Scientist: The target is a DUF306 domain-containing protein from Acinetobacter.
Target sequence: MKIKYLVLALLPLSLMACHKMQNETDNVVSQVNTSAEENLSEYNWTYQGAKASKPLVLSFAADQKLSIETGCNSQGGTWKVEGNTIVTSPLVSTLMACVDNDLKKQEDLSIEVFSEKKVPFEISTVNDQAILTVTDSKGQKHVFAGTKLSANS
Starting binder sequence: SLRRYYNYVMRRVLRINNRILRYFNQIMGSPHSEEDMRELEKLQIQLKDLIVKLIRKLDQLDEQPTEEILDEIVKIAEEMEKILDKIEKVLRRN

Computed backbone of the complex, before any changes:
């Protein structure tokens, strides 16, 4: 067996269900941000750009945990919405050896777009498909298709 | 013997891999300040560069196992261990 494949870190996903409930009900001013955060959290978002052997998938968990699956590695940080932007922390990552060039590009893209950034975004619906469009720091747009997170029954 | 040295080097590489697995779980399992996350991200970038070098040397070792290639792998491993020590120090602040 080739030792280079032993640098496999199949890391647990960060769905720790400890979230802070804030029931300071006030209401109207925050409505837009709350609605956008609920929409972001309702889906897994799959990148619709260049295809690779494994998808690039974003998850904006309700406890403000940002998780990104790049195909080779898992990345994590925090997120919040400010106006029409997603504000992100620096990202940390698993360090699997990534030999597939297209997956390396997905990993680089994820960091360029989402590591410690203020990311303009828009959520729309096209033929009942949720679409997330983000604008990176170079002004380029990236499109993700939403898959609704189902309640596990 | 070359076989003993090979086994020693491979065990050291495996221990580095286990340390890498351990710190990610620790980072993702608790909150960290943005300053600490920024430092951890910088250290991960350095570590990633060394992983690429390590993989290239492991490929060379698979094709032709020599003491010279093992020595190079040890040097890379020593650099990786220094970075892992720094990462673990950052994590102890929490």
């Amino acid at each position: 067996m080739k030792i280079k494949y032993l640098v496999l870190a199949l890391l647990p996903l960060s769905l720790m269900a400890c979230h802070k409930m804030q029931n300071e009900t006030d209401n109207v001013v925050s409505q837009v941000n709350t609605s956008a955060e609920e929409n972001l959290s309702e889906y897994n978002w799959t990148y619709q750009g260049a295809k690779a052997s494994k998808p690039l998938v974003l998850s904006f968990a309700a406890d403000q945990k940002l998780s990104i699956e790049t195909g080779c590695n898992s990345q994590g940080g925090t997120w919040k919405v400010e106006g029409n932007t997603i504000v992100t922390s620096p990202l940390v990552s698993t360090l699997m050896a990534c030999v597939d060039n297209d997956l390396k590009k997905q990993e680089d893209l994820s960091i360029e777009v989402f590591s410690e950034k203020k990311v303009p975004f828009e959520i729309s619906t096209v033929n009942d498909q949720a679409i997330l469009t983000v604008t990176d720091s170079k002004g380029q747009k990236h499109v993700f298709a939403g898959t609704k997170l189902s309640a596990n029954s | 013997s070359l076989r003993r040295y090979y086994n020693y080097v491979m065990r050291r590489v495996l221990r580095i891999n286990n340390r890498i697995l351990r710190y990610f779980n620790q980072i993702m399992g608790s909150p960290h300040s943005e300053e600490d996350m920024r430092e951890l991200e910088k250290l991960q970038i350095q570590l990633k560069d060394l992983i690429v070098k390590l993989i290239r040397k492991l490929d060379q070792l698979d094709e032709q196992p020599t003491e010279e290639i093992l020595d190079e792998i040890v040097k890379i491993a020593e650099e990786m261990e220094k970075i892992l020590d720094k990462i673990e120090k950052v994590l102890r602040r929490n």
The structures and the binding outcomes discussed here are all computed, not measured, and may be mistaken. The first variant is arginine 38 to methionine, on the binder's second helix. What does the arginine do there, and what follows from the swap?

Colleague: In the parent sequence, Arg38 forms a salt bridge with the target's Glu116. The variant comes out behind in the prediction. The model doesn't settle on a binding position it trusts, so Met38's contacts can't be read. A likely reason is charge: methionine has none to offer Glu116.

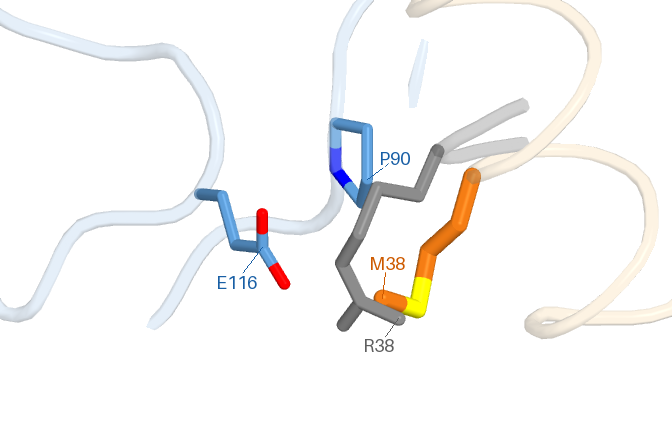
Close-up of arginine 38 to methionine, with the old side chain gray, the new one orange, and the target's Pro90 and Glu116 blue. Here and below, any dashes link polar atoms that lie close in one sampled model; the discussion ignores those that don't recur across predictions.

Scientist: The parent sequence is unchanged, then. Next is isoleucine 55 to aspartate, further along the same helix.

Colleague: Ile55 rests against the target's Ala97, one small greasy side chain against another. With aspartate there, predicted affinity decreases. Again no trustworthy placement emerges, so there are no new contacts to describe. Presumably a negative charge is a poor partner for alanine's methyl group.

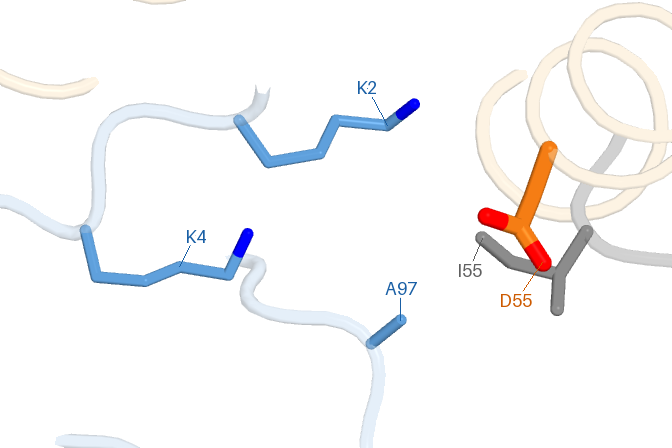
Close-up of isoleucine 55 to aspartate, with the target's Lys2, Lys4 and Ala97.

Scientist: Now glutamine 44 to isoleucine, in the middle of helix 2. What is the glutamine touching?

Colleague: It lies against the target's Val92 and Ser93, and its side chain hydrogen-bonds to the backbone of Ser93. The isoleucine variant falls behind the parent sequence in the prediction, without a reliable pose. Isoleucine's side chain can't hydrogen-bond, which may be what hurts.

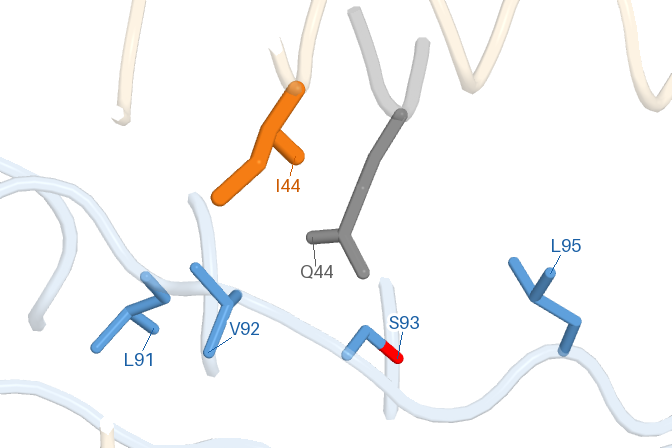
Close-up of glutamine 44 to isoleucine, with the target's Leu91, Val92, Ser93 and Leu95.

Scientist: Same position, same parent sequence, but glutamine 44 to methionine. This side chain is closer to glutamine in length.

Colleague: The contacts at stake are the same: Val92, Ser93 and that hydrogen bond to Ser93's backbone. Predicted affinity decreases here too, and the binding position is equally unsettled. So similar length doesn't appear to be enough; the missing polar amide remains the simplest inference.

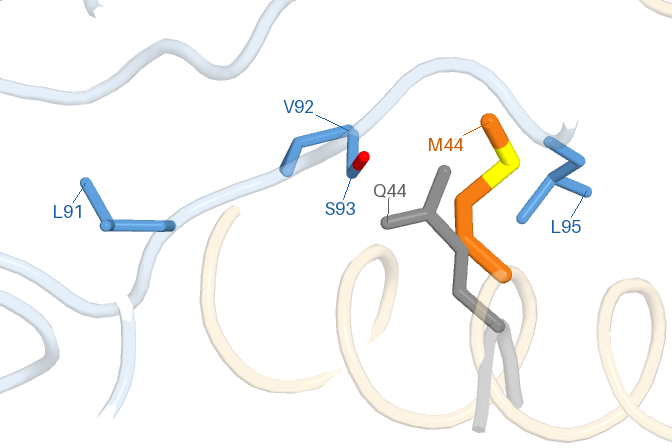
Close-up of glutamine 44 to methionine, with the target's Leu91, Val92, Ser93 and Leu95.

Scientist: And glutamine 44 to tyrosine? That one is large, but it does carry a hydroxyl group.

Colleague: It also replaces the glutamine that touches Val92 and Ser93. This variant comes out behind in the prediction as well, with no pose firm enough to interpret. Since tyrosine can hydrogen-bond, polarity alone doesn't cover this case; its bulk may be the problem.

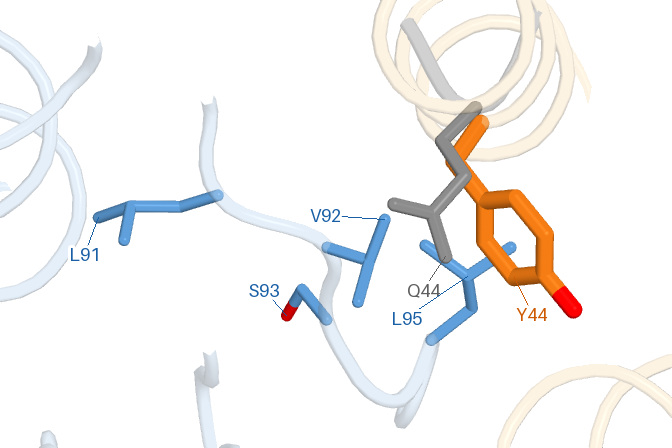
Close-up of glutamine 44 to tyrosine, the variant laid onto the earlier design's pose, with the target's Leu91, Val92, Ser93 and Leu95.

Scientist: Moving to helix 1: leucine 21 to tyrosine. Leu21 sits against the target's Ala9. What happens?

Colleague: Predicted affinity is essentially unchanged, so the parent sequence stays as it is. Tyr21 only grazes the target's Leu10. Elsewhere, binder Ile55 loses its contact with Ala97, and binder Leu58 loses its contact with the target's Lys4. Those losses don't translate into a clear penalty, and the contacts don't say why.

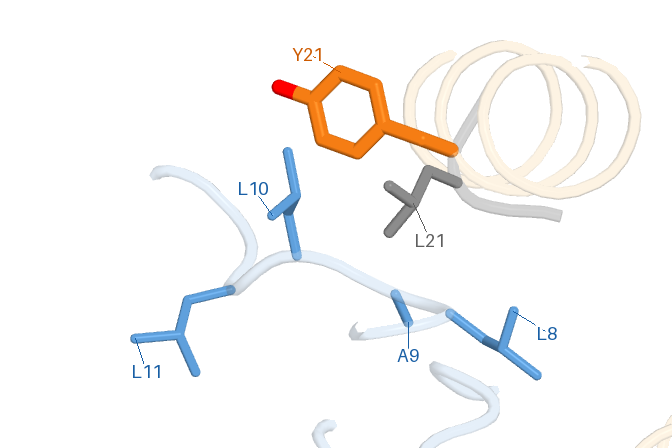
Close-up of leucine 21 to tyrosine, with the target's Leu8, Ala9, Leu10 and Leu11.

Scientist: The next variant carries two swaps: serine 30 to glutamine, in the loop between the helices, and glutamine 46 to lysine, on helix 2. Does either original residue touch the target?

Colleague: Neither has a lasting contact with it. Yet predicted affinity increases by a large margin, and both swaps join the parent sequence. The new Gln30 and Lys46 don't hold the target steadily either. The gains are at neighbours: binder Glu41 now packs against the target's Leu91, and binder Lys48 hydrogen-bonds to Ser93. How the swaps lead to that isn't visible in the contacts, and because they come together, neither can be credited alone.

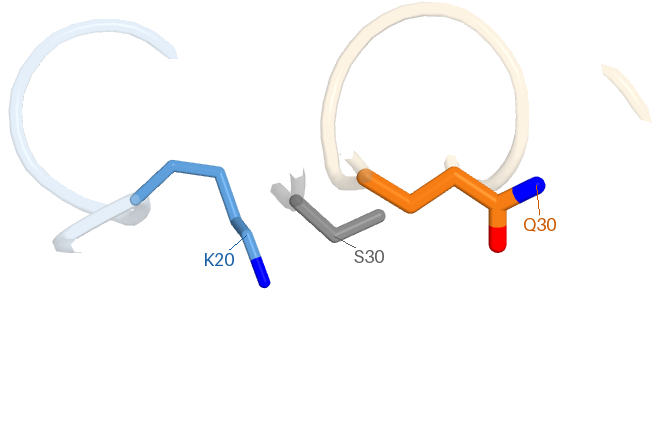
Close-up of serine 30 to glutamine, with the target's Lys20.

Scientist: So the parent sequence now has Gln30 and Lys46. On top of that, consider aspartate 49 to lysine with isoleucine 55 to valine, both on helix 2.

Colleague: Asp49 lies at the edge of the target's Lys104, and Ile55 now makes only light contact with Ala97. The pair comes out far behind in the prediction. Lys49 has no stable partner, Val55 still just brushes Ala97, and binder Asp62 loses its contact with the target's Lys2. Placing a positive charge near Lys104 may contribute, but the swaps aren't tested separately.

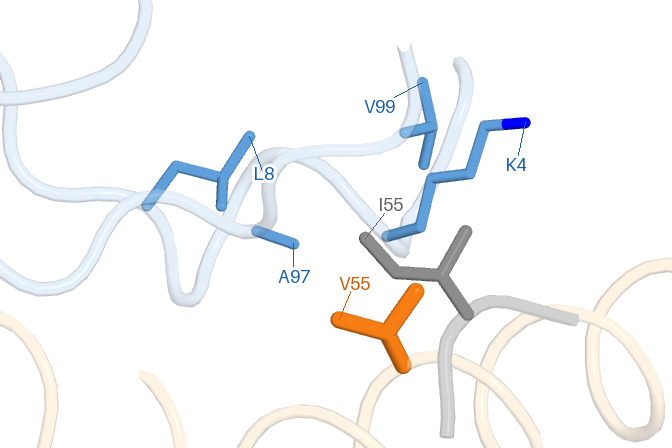
Close-up of isoleucine 55 to valine, with the target's Lys4, Leu8, Ala97 and Val99.

Scientist: Another pair: leucine 21 to isoleucine on helix 1, and lysine 48 to asparagine on helix 2.

Colleague: In the current parent sequence, Leu21 packs against the target's Leu10. Lys48 does more: a hydrogen bond to Ser93, packing on Leu95 and a salt bridge with Glu107. Predicted affinity decreases sharply. Ile21 has no steady contact, while Asn48 merely skims Asn73, Met96 and Glu107. The contact between binder Asp62 and Lys2 goes too. Asparagine is uncharged and can't replace the salt bridge, a plausible cause, though the leucine swap may share the blame.

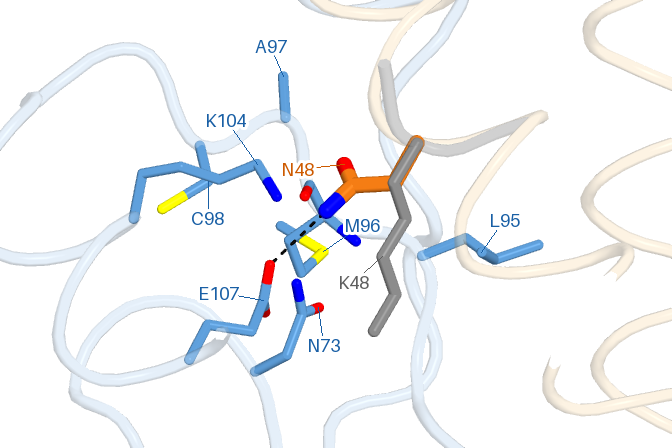
Close-up of lysine 48 to asparagine, with the target's Asn73, Leu95, Met96, Ala97, Cys98, Lys104 and Glu107.

Scientist: What about proline 31 to glutamate, in the loop, together with aspartate 59 to asparagine, late in helix 2?

Colleague: Pro31 has no lasting target contact. Asp59 packs against the target's Lys4 and forms a salt bridge with it. This variant, too, lands far behind the parent sequence in the prediction. Neither Glu31 nor Asn59 holds the target, and binder Asp62 again loses Lys2. Neutral asparagine can't pair with Lys4's charge, which could explain part of the drop; the share due to Glu31 is unknown.

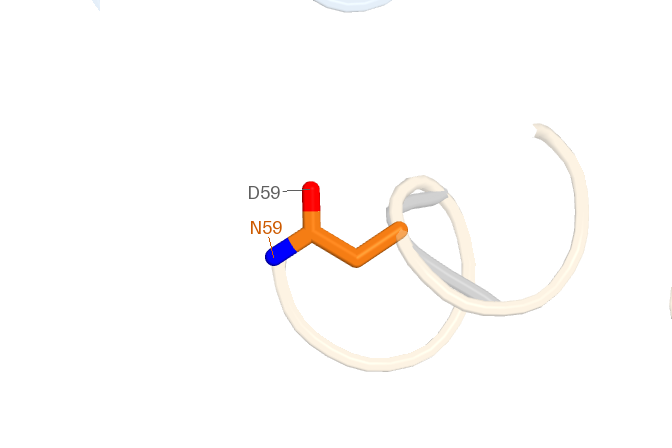
Close-up of aspartate 59 to asparagine, with the old binder laid onto the new pose; no target residue is close enough to be drawn.

Scientist: Here is a smaller change on helix 1: isoleucine 27 to valine. The isoleucine packs against the target's Val92.

Colleague: Predicted affinity decreases. Val27 still reaches Val92, but the whole pose shifts. Binder Phe24 picks up Ser74 and Val92, and the backbone of binder Met28 hydrogen-bonds to the target's Lys65. In exchange, Leu21 loses Leu10, Glu41 loses Leu91 and Gln44 loses Leu95. Valine is smaller, so it may fill the space against Val92 less well.

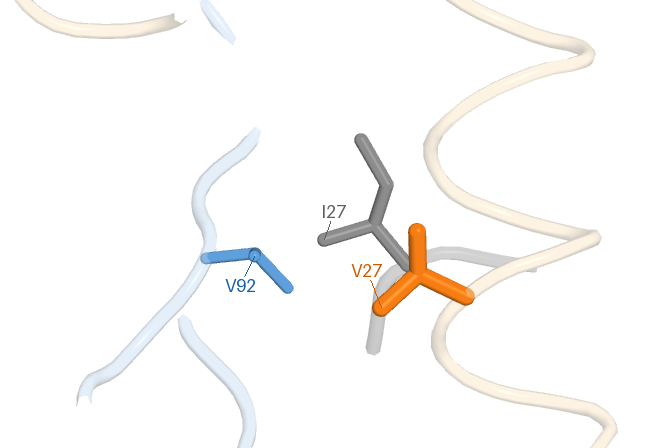
Close-up of isoleucine 27 to valine, with the old binder laid onto the new pose and the target's Val92.

Scientist: Next, isoleucine 45 to valine and arginine 56 to glutamate, both on helix 2.

Colleague: Ile45 packs against Ile111, on one of the target's helices; Arg56 has no steady contact. The double variant comes out behind in the prediction. Val45 no longer holds Ile111, and Glu56 touches nothing consistently. Binder Phe24 gains Ser74, Gln75 and Val92, but Leu40 loses Val92, Glu41 loses Leu91 and Gln44 loses Leu95. Valine's smaller size may account for the lost Ile111 contact, though the overall drop can't be assigned to one swap.

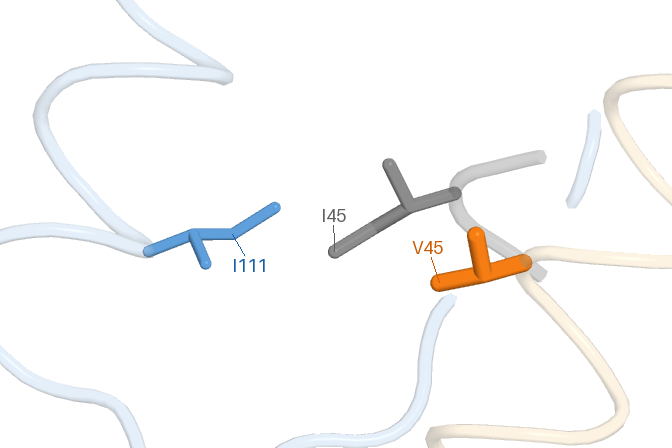
Close-up of isoleucine 45 to valine, with the target's Ile111.

Scientist: Now glutamate 34 to tyrosine, near the start of helix 2. What surrounds the glutamate?

Colleague: It packs against the target's Pro90, but it also sits close to Glu116, which has the same negative charge. Tyrosine comes out ahead in the prediction, so it enters the parent sequence. Tyr34 packs on Ser89, Pro90 and Glu116, and hydrogen-bonds to Glu116. Binder Leu58 and Asp62 also gain contact with the target's Ile3. Removing the like charge while adding a broad aromatic surface probably helps.

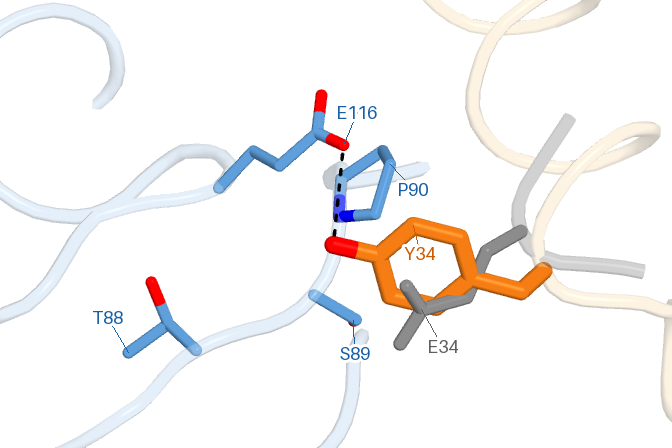
Close-up of glutamate 34 to tyrosine, with the target's Thr88, Ser89, Pro90 and Glu116.

Scientist: With Tyr34 in place, try isoleucine 20 to threonine on helix 1. The isoleucine packs against the target's Leu95.

Colleague: Predicted affinity drops steeply. Thr20 still touches Leu95, but the pose moves. Binder Phe24 gains Val92 and Ser93, and Met28's backbone hydrogen-bonds to Lys65; meanwhile Met28 loses its packing on Val92 and Ser93, and Met37 loses Pro90. Threonine is more polar than isoleucine, so it is likely a weaker match for leucine.

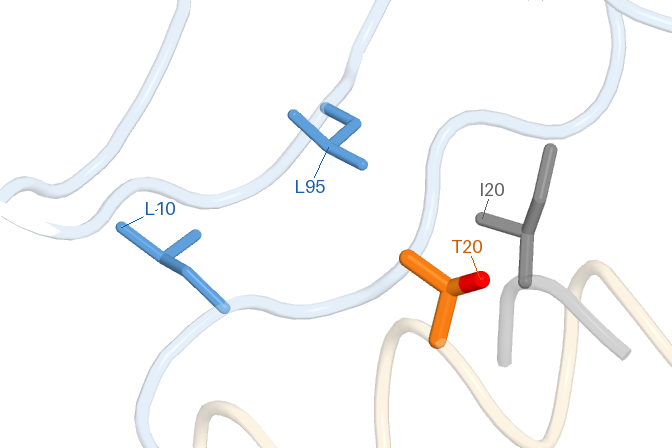
Close-up of isoleucine 20 to threonine, with the target's Leu10 and Leu95.

Scientist: Also on helix 1, phenylalanine 24 to valine. That removes a large ring. What is it touching?

Colleague: In this parent sequence, Phe24 packs against the target's Leu11, Leu13 and Thr94. The valine variant comes out far ahead in the prediction, and the swap is kept. Val24 packs on Thr94 and Leu95, while binder Asp62 loses Ile3. The contact changes don't explain so large a gain. Perhaps the smaller side chain simply fits better, but that is a guess.

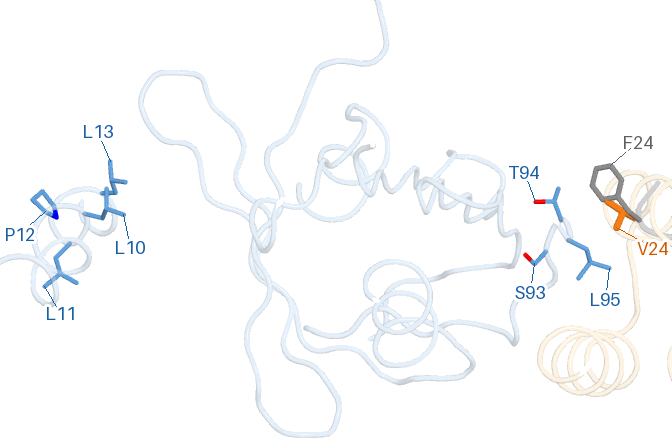
Close-up of phenylalanine 24 to valine, with the target's Leu10, Leu11, Pro12, Leu13, Ser93, Thr94 and Leu95.

Scientist: From that parent sequence, take methionine 28 to leucine on helix 1 with glutamate 41 to serine on helix 2.

Colleague: Met28 packs against Val92 and Ser93. Glu41 packs on Pro90 and Leu91, and its side chain hydrogen-bonds to Leu91's backbone and to Ser115. Together, the swaps send predicted affinity well down. Leu28 keeps Val92 and Ser93 and adds Ser74. Ser41 keeps only the bond to Leu91's backbone, and binder Val24 loses Leu95. Serine's small size may explain the contacts lost at 41, but the two effects aren't separated.

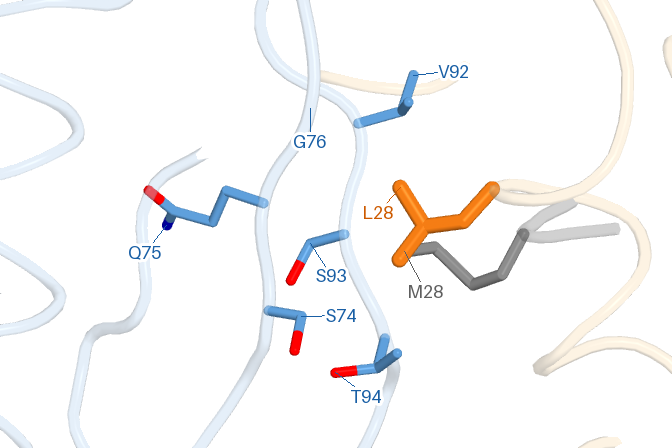
Close-up of methionine 28 to leucine, with the old binder laid onto the new pose and the target's Ser74, Gln75, Gly76, Val92, Ser93 and Thr94.

Scientist: Which sequence ends up best overall?

Colleague: The one with Gln30, Lys46, Tyr34 and Val24. It comes out far ahead of the starting binder in the prediction, with a confidently modelled interface.
Final binder sequence: SLRRYYNYVMRRVLRINNRILRYVNQIMGQPHSYEDMRELEKLQIKLKDLIVKLIRKLDQLDEQPTEEILDEIVKIAEEMEKILDKIEKVLRRN

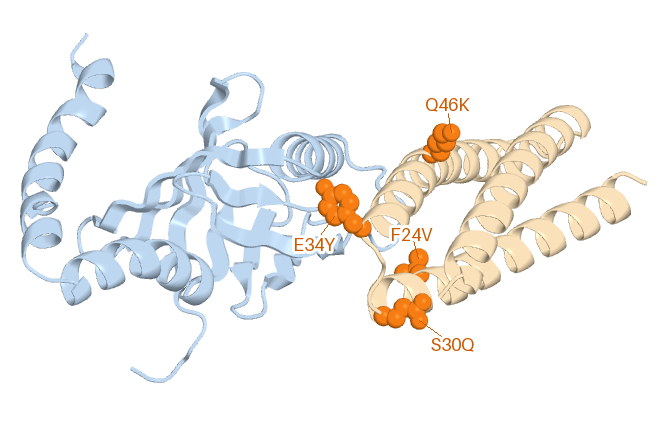
The whole final complex, with the target pale blue, the binder pale orange, and the side chains that differ from the start as orange spheres.

Scientist: What does this target want from a binder?

Colleague: The predictions favor two helices gripping the target's loop from Ser89 to Leu95, with charged contacts around it. On helix 1, binder positions 20 and 27 suit isoleucine, against Leu95 and Val92; threonine at 20 and valine at 27 both fare worse. Position 24 favors valine over phenylalanine, so bigger isn't always better.

On helix 2, position 34 favors tyrosine beside Pro90 and Glu116, and avoids a negative charge there. Position 38 favors arginine, for Glu116. Position 44 favors glutamine, which can bond to Ser93's backbone; isoleucine, methionine and tyrosine all fall short.

Other lessons are less certain. Keeping Lys48 for Glu107, Asp59 for Lys4 and Glu41 for Leu91 and Ser115 looks sensible, but each was changed only alongside another residue. At 55, aspartate is disfavored near Ala97, while valine is untested alone. And the gain from Gln30 with Lys46 is a reminder that residues without steady target contacts can still matter to the prediction.